The target was a cupin domain-containing protein from Parasutterella, or possibly a single domain of it.

Target sequence: MSQQIPGMPVHNGIVIFEPGARTFWHIHPASQFFTALRGEGRTGVYGEKARVVKPGDAVICPAGVKHFHGAGPDTQMVQMTVTGDHPEGKRVTWLEEVTDEQYNNIEK

Starting nanobody, numbered sequentially along the chain rather than by an antibody scheme: DVQLVESGGGLVQPGGSLRLSCAASESISGIYNIAWYRQGPGEQRELVAVIFNDDSIRYADSVKGRFTISRDNAKNMVYLLMSNLRPEDTAVYYCNRSRAEPWGQGTQVTVSS

Backbone model:
């Protein structure tokens, strides 16, 4: 779910993740910001431990960085995203599945 | 929230074909990545195929060349066309938005002579 914001080169959206759900690994061509509105989320950069995202936390996903986001295992997570529009129209690059091992390897 | 319901399973002979259907309760075009998983007896669920919201596709190595995932946006359907089926493909097949709880009931595929 997304929409354009008049006068800004960005689009925003609301994404709902059910418990355990997460994106596949992916790369944005322009930076994305997201915040958790409800529930606990998870996010991770490839090769690093995932981290918990609490309501009100802000997360920046830099352009070109292989990452994922989703909900924790126990609650639905609602996030608001703001994603930059790439001036050349480049799209997300979808990669492989985030394994349960990667998803559960969290920083405390 | 979108509901996904699997159908189309059945009994088929080795070498046969079967098409599974995943019906979505609302529009999925450009919004959701939809994947098929399967779980054989005593096994964990494994990814079979995924179609991303931009129409790009990935397959598990074990099914590459034999299975085809597709999406019909007008009907809110995702399909898994399975060809050249083998006994090892016997499993309950699920469609899902990347391991979201709860899982659907699934649809049983049995490949046996």
């Amino acid at each position: 779910m997304s929409q354009q914001i008049p006068g800004m080169p960005v689009h925003n959206g609301i994404v709902i993740f059910e418990p355990g759900a997460r994106t596949f690994w992916h790369i944005h061509p322009a930076s994305q910001f997201f915040t958790a509105l409800r529930g606990e989320g998870r996010t991770g950069v490839y090769g690093e431990k995932a981290r918990v995202v609490k309501p009100g936390d802000a997360v920046i996903c830099p352009a070109g960085v292989k990452h994922f986001h989703g909900a924790g295992p126990d609650t639905q997570m609602v996030q608001m995203t703001v994603t930059g529009d790439h001036p050349e129209g480049k799209r997300v690059t979808w990669l492989e599945e985030v394994t349960d091992e990667q998803y559960n390897n969290i920083e405390k | 929230d979108v509901q996904l319901v699997e159908s189309g399973g059945g009994l088929v002979q080795p070498g046969g074909s079967l098409r599974l259907s995943c019906a979505a309760s609302e529009s999925i075009s450009g919004i959701y990545n939809i994947a098929w998983y399967r779980q054989g007896p005593g096994e964990q669920r494994e990814l079979v195929a995924v179609i991303f919201n931009d129409d790009s596709i990935r397959y598990a190595d074990s099914v590459k060349g034999r299975f085809t995932i597709s999406r019909d946006n007008a009907k809110n359907m995702v399909y898994l066309l399975m060809s050249n089926l083998r006994p090892e493909d016997t499993a309950v097949y699920y469609c899902n938005r990347s391991r979201a709880e709860p899982w659907g009931q699934g649809t049983q595929v049995t490949v046996s002579s």

All structures and effects on binding described here were computed rather than measured.

The first design, Asp54→Glu in CDR2, was expected to bind about as well as the starting nanobody, which remained the baseline. Asp54 had only grazed the target's Val92 and Trp94, and glutamate, longer but equally charged, held no lasting contact. Target Trp94 lost its contacts with the binder's Asn33 and Asn53 but gained one with Tyr32, an exchange that may have evened out.

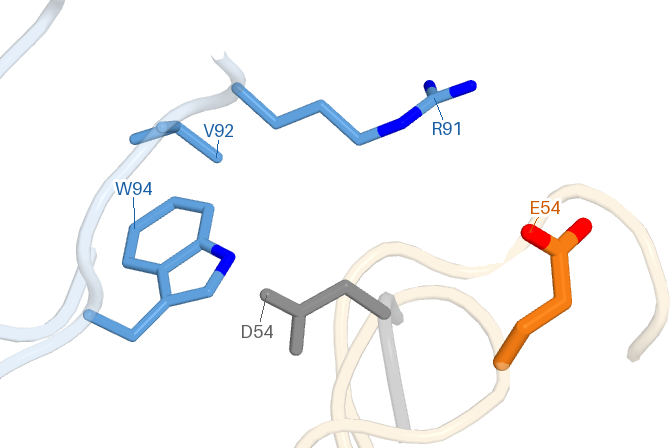
Asp54→Glu with target Arg91, Val92 and Trp94; in the close-ups the old side chain is gray, the new one orange and the target's residues blue. Only one of the repeated predictions is pictured each time, with dashes for its possible hydrogen bonds; the discussion ignores those that don't recur across predictions.

Arg58→Tyr, also in CDR2, gave what was expected to be a far weaker binder. The arginine had lain against the target's Leu95 and Glu96, whereas the tyrosine design could not be placed reliably on the target. A flexible, positive side chain probably suited the neighbourhood of an acidic residue better than a rigid, neutral ring.

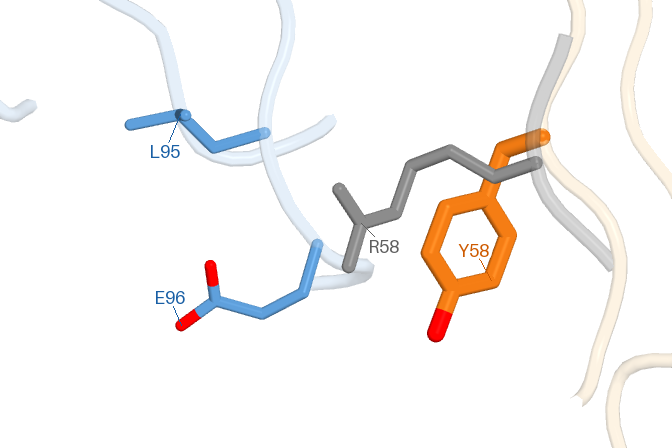
Arg58→Tyr with target Leu95 and Glu96.

In CDR3, Ser98→Leu was expected to weaken binding. Serine had formed a hydrogen bond to the backbone of target Arg22 while resting against Phe24. With leucine the binding arrangement became uncertain, perhaps because a bulky side chain with no hydroxyl could neither fit that space nor supply the bond.

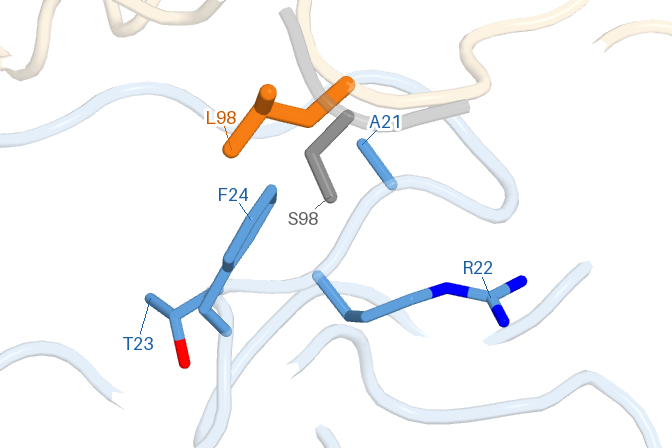
Ser98→Leu with target Ala21, Arg22, Thr23 and Phe24.

The Asp54→His design was also expected to be a weaker binder than the baseline. Histidine lay against the target's Arg91, where aspartate had merely brushed Val92 and Trp94. The new contact brought no net benefit, possibly because it came with the loss of a negative charge near that arginine.

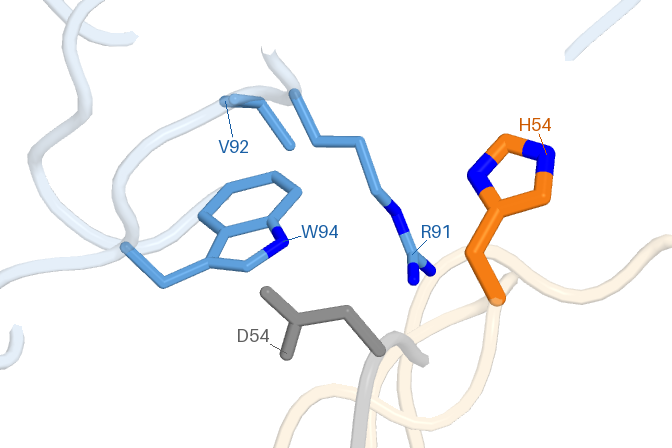
Asp54→His with target Arg91, Val92 and Trp94.

Phe52→Leu, in CDR2, lowered the predicted binding strength. Like phenylalanine, leucine touched the target's Phe24 and Trp94, but the surrounding contacts shifted. The binder's Asp54 and Arg58 gained hydrogen bonds to Trp94, while Asn33 and Asn53 lost their contacts with it and Arg58 left Leu95. A flat ring probably fitted against the target's aromatic side chains better than a branched aliphatic group.

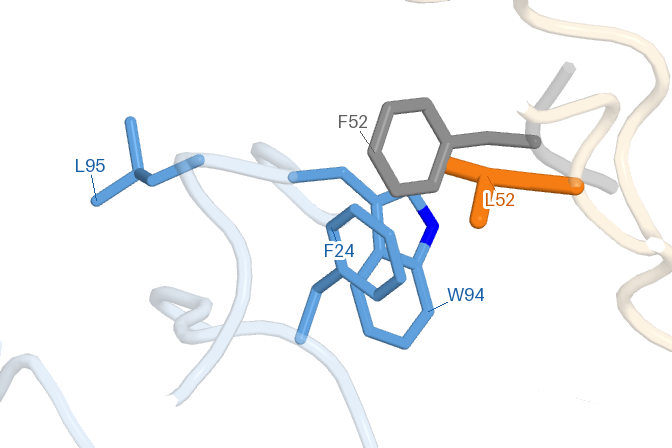
Phe52→Leu with target Phe24, Trp94 and Leu95.

With Asp54→Ser, a weaker binder was again expected. No dependable model of the complex emerged, although the original aspartate had made only marginal contact with target Val92 and Trp94. Serine is small and polar, so the result pointed to the missing charge rather than to crowding.

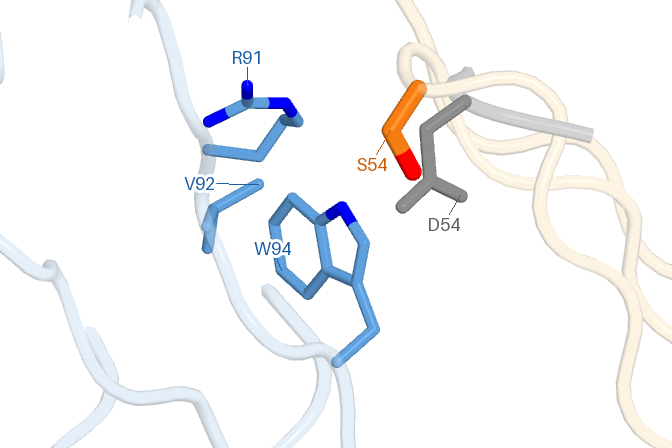
Asp54→Ser with target Arg91, Val92 and Trp94.

Arg97→Lys, in CDR3, left the expected binding essentially unchanged and was not adopted. Arginine had skimmed the target's Ile16, Glu18 and Ala21, and lysine skimmed Glu18 and Ala21. At so loose a contact, one long, positive side chain could apparently stand in for another.

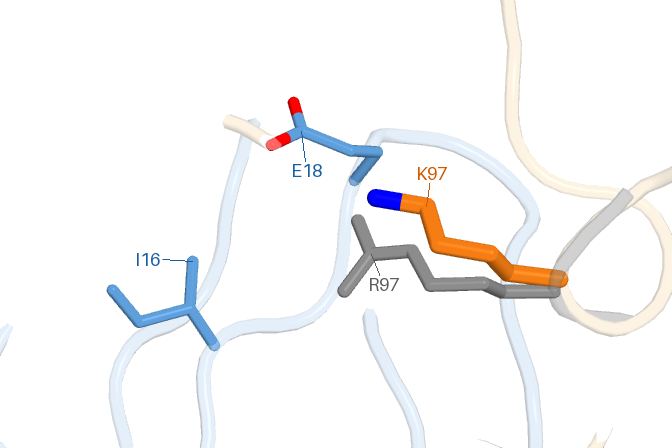
Arg97→Lys with target Ile16 and Glu18.

Asp54→Met produced a design expected to bind more weakly. Methionine, like histidine, settled against target Arg91, and the binder's Asn33 lost contact with Trp94. Of the replacements at position 54, only glutamate had matched the baseline. This suggested that negative charge mattered here, perhaps through a longer-range attraction to Arg91, since no salt bridge was seen.

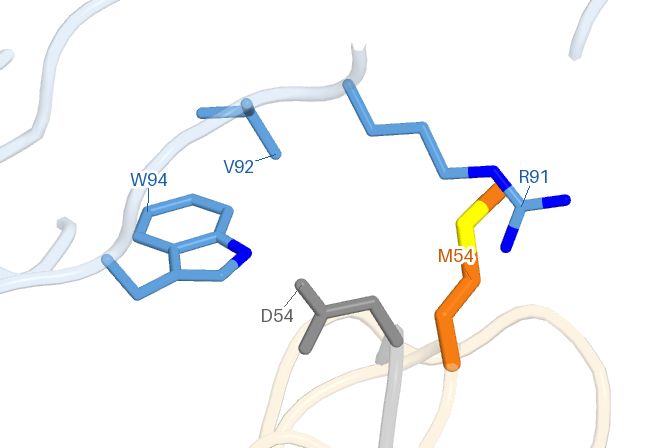
Asp54→Met with target Arg91, Val92 and Trp94.

The Ser98→Met design was expected to be a weaker binder, and its position on the target was poorly defined. Methionine is more flexible than leucine, but it likewise adds bulk and lacks a hydroxyl to bond with the backbone of target Arg22. Together the two substitutions implied that the site beside target Phe24 preferred a small, polar residue.

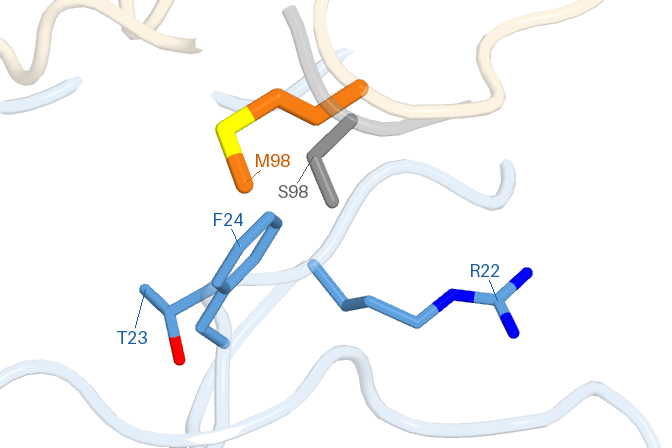
Ser98→Met with target Arg22, Thr23 and Phe24.

For Asn53→Val, in CDR2, no appreciable change in binding was predicted, and the baseline was kept. Asparagine had formed a hydrogen bond to target Trp94, and valine made a nonpolar contact with the same residue. In this setting, one kind of interaction seemed to compensate for the other.

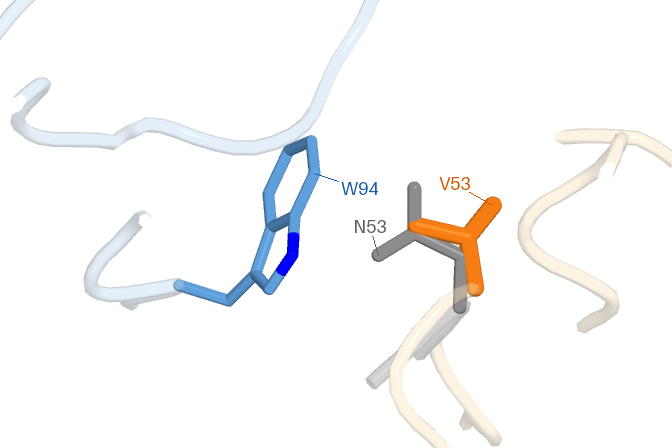
Asn53→Val with target Trp94.

A weaker binder was expected from Arg99→Asn in CDR3. Arginine had formed a salt bridge with the target's Glu97 and lain against its Arg22, despite their like charges. The asparagine design found no well-supported position on the target. Short and neutral, asparagine could not reproduce the salt bridge, which probably outweighed any relief from repulsion.

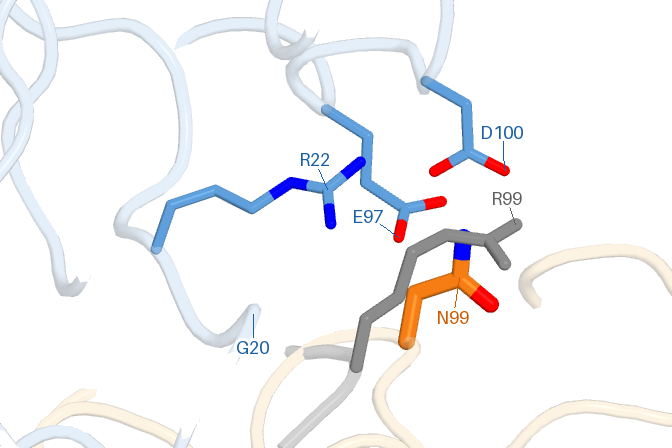
Arg99→Asn with target Gly20, Arg22, Glu97 and Asp100.

Glu101→Arg, in CDR3, was expected to be a stronger binder and became the new baseline. Glutamate had rested on target Pro19, with a hydrogen bond joining their backbones. Arginine kept that bond and reached target Pro73, lying against it and forming a hydrogen bond to its backbone. The gain plausibly came from a long side chain able to donate to a backbone carbonyl. Reversing the charge may also have helped near the target's Glu18 and Asp74.

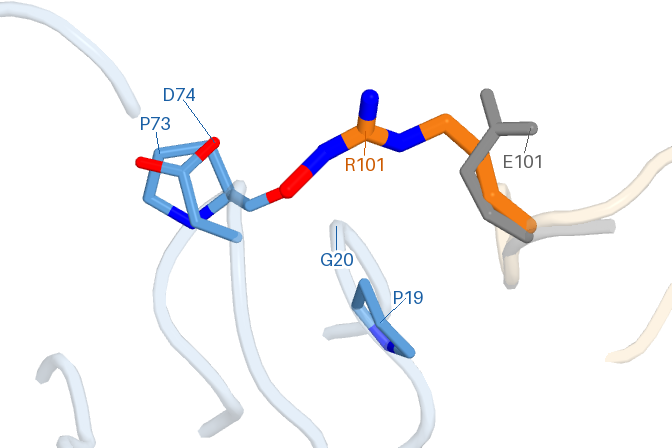
Glu101→Arg with target Pro19, Gly20, Pro73 and Asp74.

Adding Ile57→Thr in CDR2 was expected to strengthen binding further, so Ile57→Thr/Glu101→Arg became the baseline. Neither isoleucine nor threonine made lasting contact with the target. Elsewhere, the binder's Tyr32 gained contacts with target Val15, Phe17 and Thr23, while target Glu18 lost a salt bridge to the binder's Arg97 and a contact with its Ala100. The better seating of Tyr32 may have accounted for the gain, but the contacts did not reveal how position 57 brought it about.

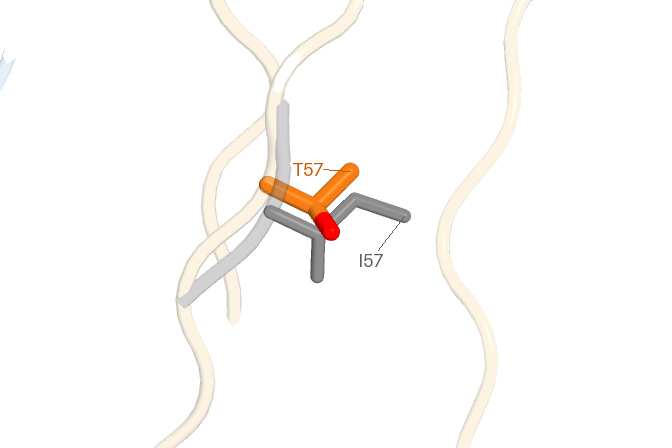
Ile57→Thr, with no target residue close enough to be drawn.

On this baseline, Phe52→Met was expected to give a weaker binder. Methionine still touched the target's Phe24 and Trp94, and the binder's Asn33 and Asn53 came to rest against Trp94. However, Tyr32 of the binder withdrew from target Val15, Phe17 and Thr23. As with leucine, hydrophobic character alone appeared insufficient to replace the ring.

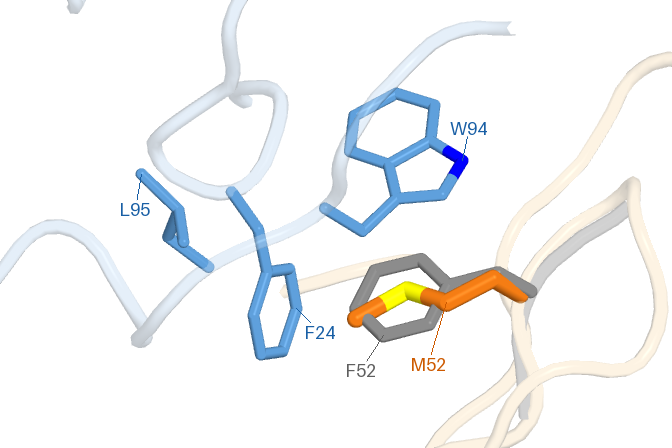
Phe52→Met with target Phe24, Trp94 and Leu95.

The Phe52→Ser design was expected to be a much weaker binder. Serine retained contact with target Trp94 but no longer reached Phe24. The binder's Asn33 gained a hydrogen bond to the Phe24 backbone and a contact with Trp94, without making up the deficit. Position 52 thus seemed to need enough bulk to span both aromatic residues, and to do best with a ring of its own.

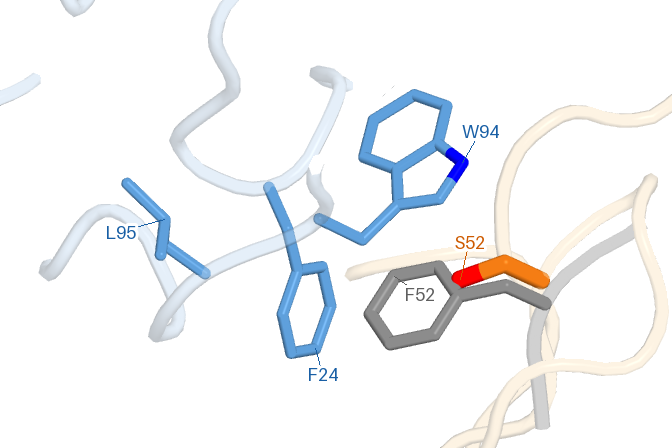
Phe52→Ser with target Phe24, Trp94 and Leu95.

Ala100→Ser, in CDR3, reduced the expected binding strength. Alanine had sat at the fringe of the target's Glu18, Pro19 and Ala21. Serine made firmer contact with Glu18, but the binder's Ser98 lost its contact with target Phe24. The added hydroxyl may have nudged the loop out of its preferred position.

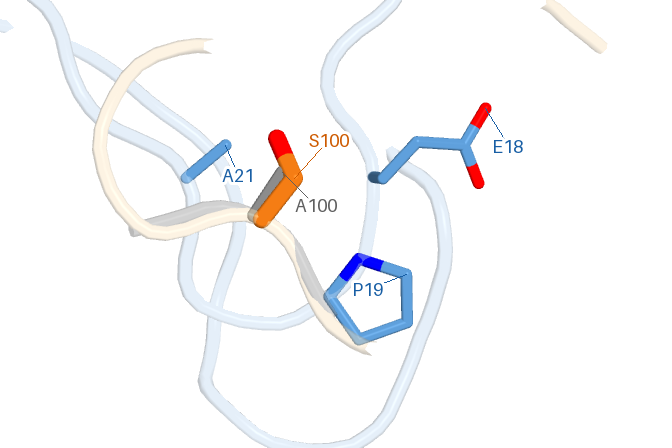
Ala100→Ser with target Glu18, Pro19 and Ala21.

A far weaker binder was expected with Arg99→Pro. In this baseline, arginine lay against the target's Arg22 and Glu97 and formed salt bridges with its Glu97 and Asp100, whereas proline only grazed Glu97. Hydrogen bonds from the binder's Ser98 to target Arg22 and from Asn53 to target Trp94 disappeared, and the binder's Arg58 left Glu96. New bonds from Asp54 to target Arg91 and Trp94, and from Arg58 to the Trp94 backbone, did not compensate. Proline removed the charge, as asparagine had, and its constrained backbone probably distorted CDR3 as well.

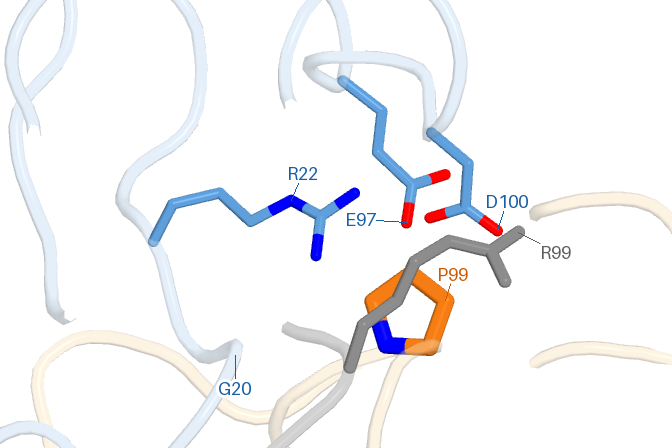
Arg99→Pro with target Gly20, Arg22, Glu97 and Asp100.

In CDR1, Tyr32→Asn was expected to yield a weaker binder. Tyrosine had covered a patch formed by the target's Val15, Phe17, Thr23, His69 and Trp94, of which asparagine touched only Trp94. The binder also lost the hydrogen bonds from Asn53 to Trp94 and from Arg97 to the Ile16 backbone, along with the contact between Ser98 and Phe24. A large aromatic side chain probably both filled this partly nonpolar patch and steadied the neighbouring loops.

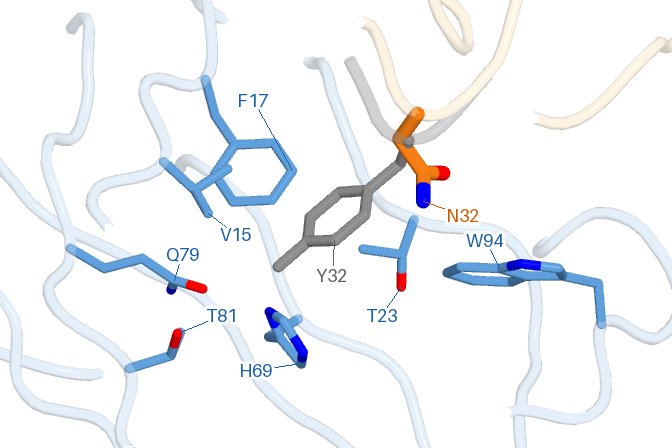
Tyr32→Asn with target Val15, Phe17, Thr23, His69 and Trp94.

Asn53→Thr was expected to bind more weakly than the baseline, although threonine preserved the hydrogen bond to target Trp94. The binder's Tyr32 lost target Val15, Phe17 and Thr23, while its Asn33 regained Trp94 and its Arg97 and Ala100 returned to Glu18. This largely reversed the rearrangement seen with Ile57→Thr, which may explain the loss. Valine, similar in shape, had been tolerated on a baseline that did not yet have those Tyr32 contacts to lose.

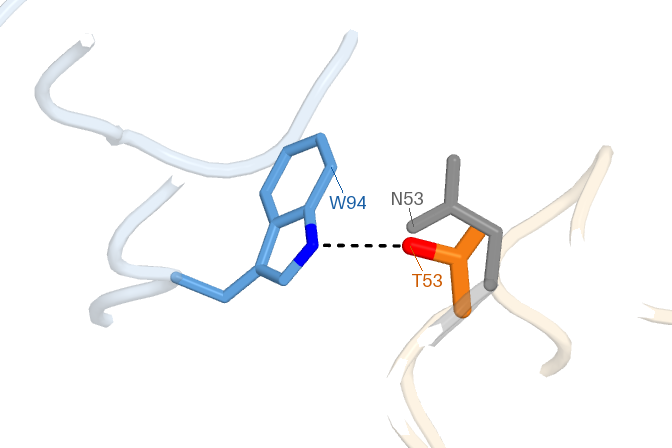
Asn53→Thr with target Trp94.

The best design overall was Ile57→Thr/Glu101→Arg. It was expected to be a far stronger binder than the starting nanobody, and its interface was predicted with confidence.

Final sequence: DVQLVESGGGLVQPGGSLRLSCAASESISGIYNIAWYRQGPGEQRELVAVIFNDDSTRYADSVKGRFTISRDNAKNMVYLLMSNLRPEDTAVYYCNRSRARPWGQGTQVTVSS

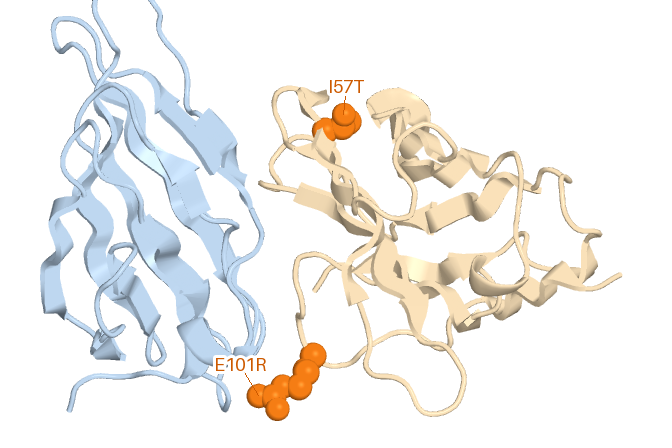
The final complex, with the target in pale blue, the binder in pale orange and the side chains that differ from the start as orange spheres.

The predictions favored a binder with aromatic side chains on the target's aromatic and nonpolar surface: Phe52 against Phe24 and Trp94, and Tyr32 across Val15, Phe17, Thr23, His69 and Trp94. The binder's Asn33, Leu47 and Val50 added to the cover on Phe24, and Asn53 bonded to Trp94. Facing the target's acidic stretch, the favored residues were long and positive, with Arg58 beside Leu95 and Glu96 and Arg99 paired with Glu97 and Asp100. The framework residue Tyr37, which was never varied, also bonded to target Glu97.

In CDR3, the models favored hydrogen bonds to the target's backbone, from a small, polar Ser98 to Arg22 and from Arg101 to Pro19 and Pro73. Alanine was preferred to serine at binder position 100. Away from the close contacts, they favored an acidic residue at position 54 and threonine at 57.

The changes they disfavored were removing the ring at binder position 32 or 52, removing the charge at 54, 58 or 99, and adding hydrophobic bulk at 98. Neither a new contact nor a preserved hydrogen bond guaranteed a good result, and several designs with weaker predicted binding had kept their local contacts while Tyr32 or Ser98 lost part of its hold on the target.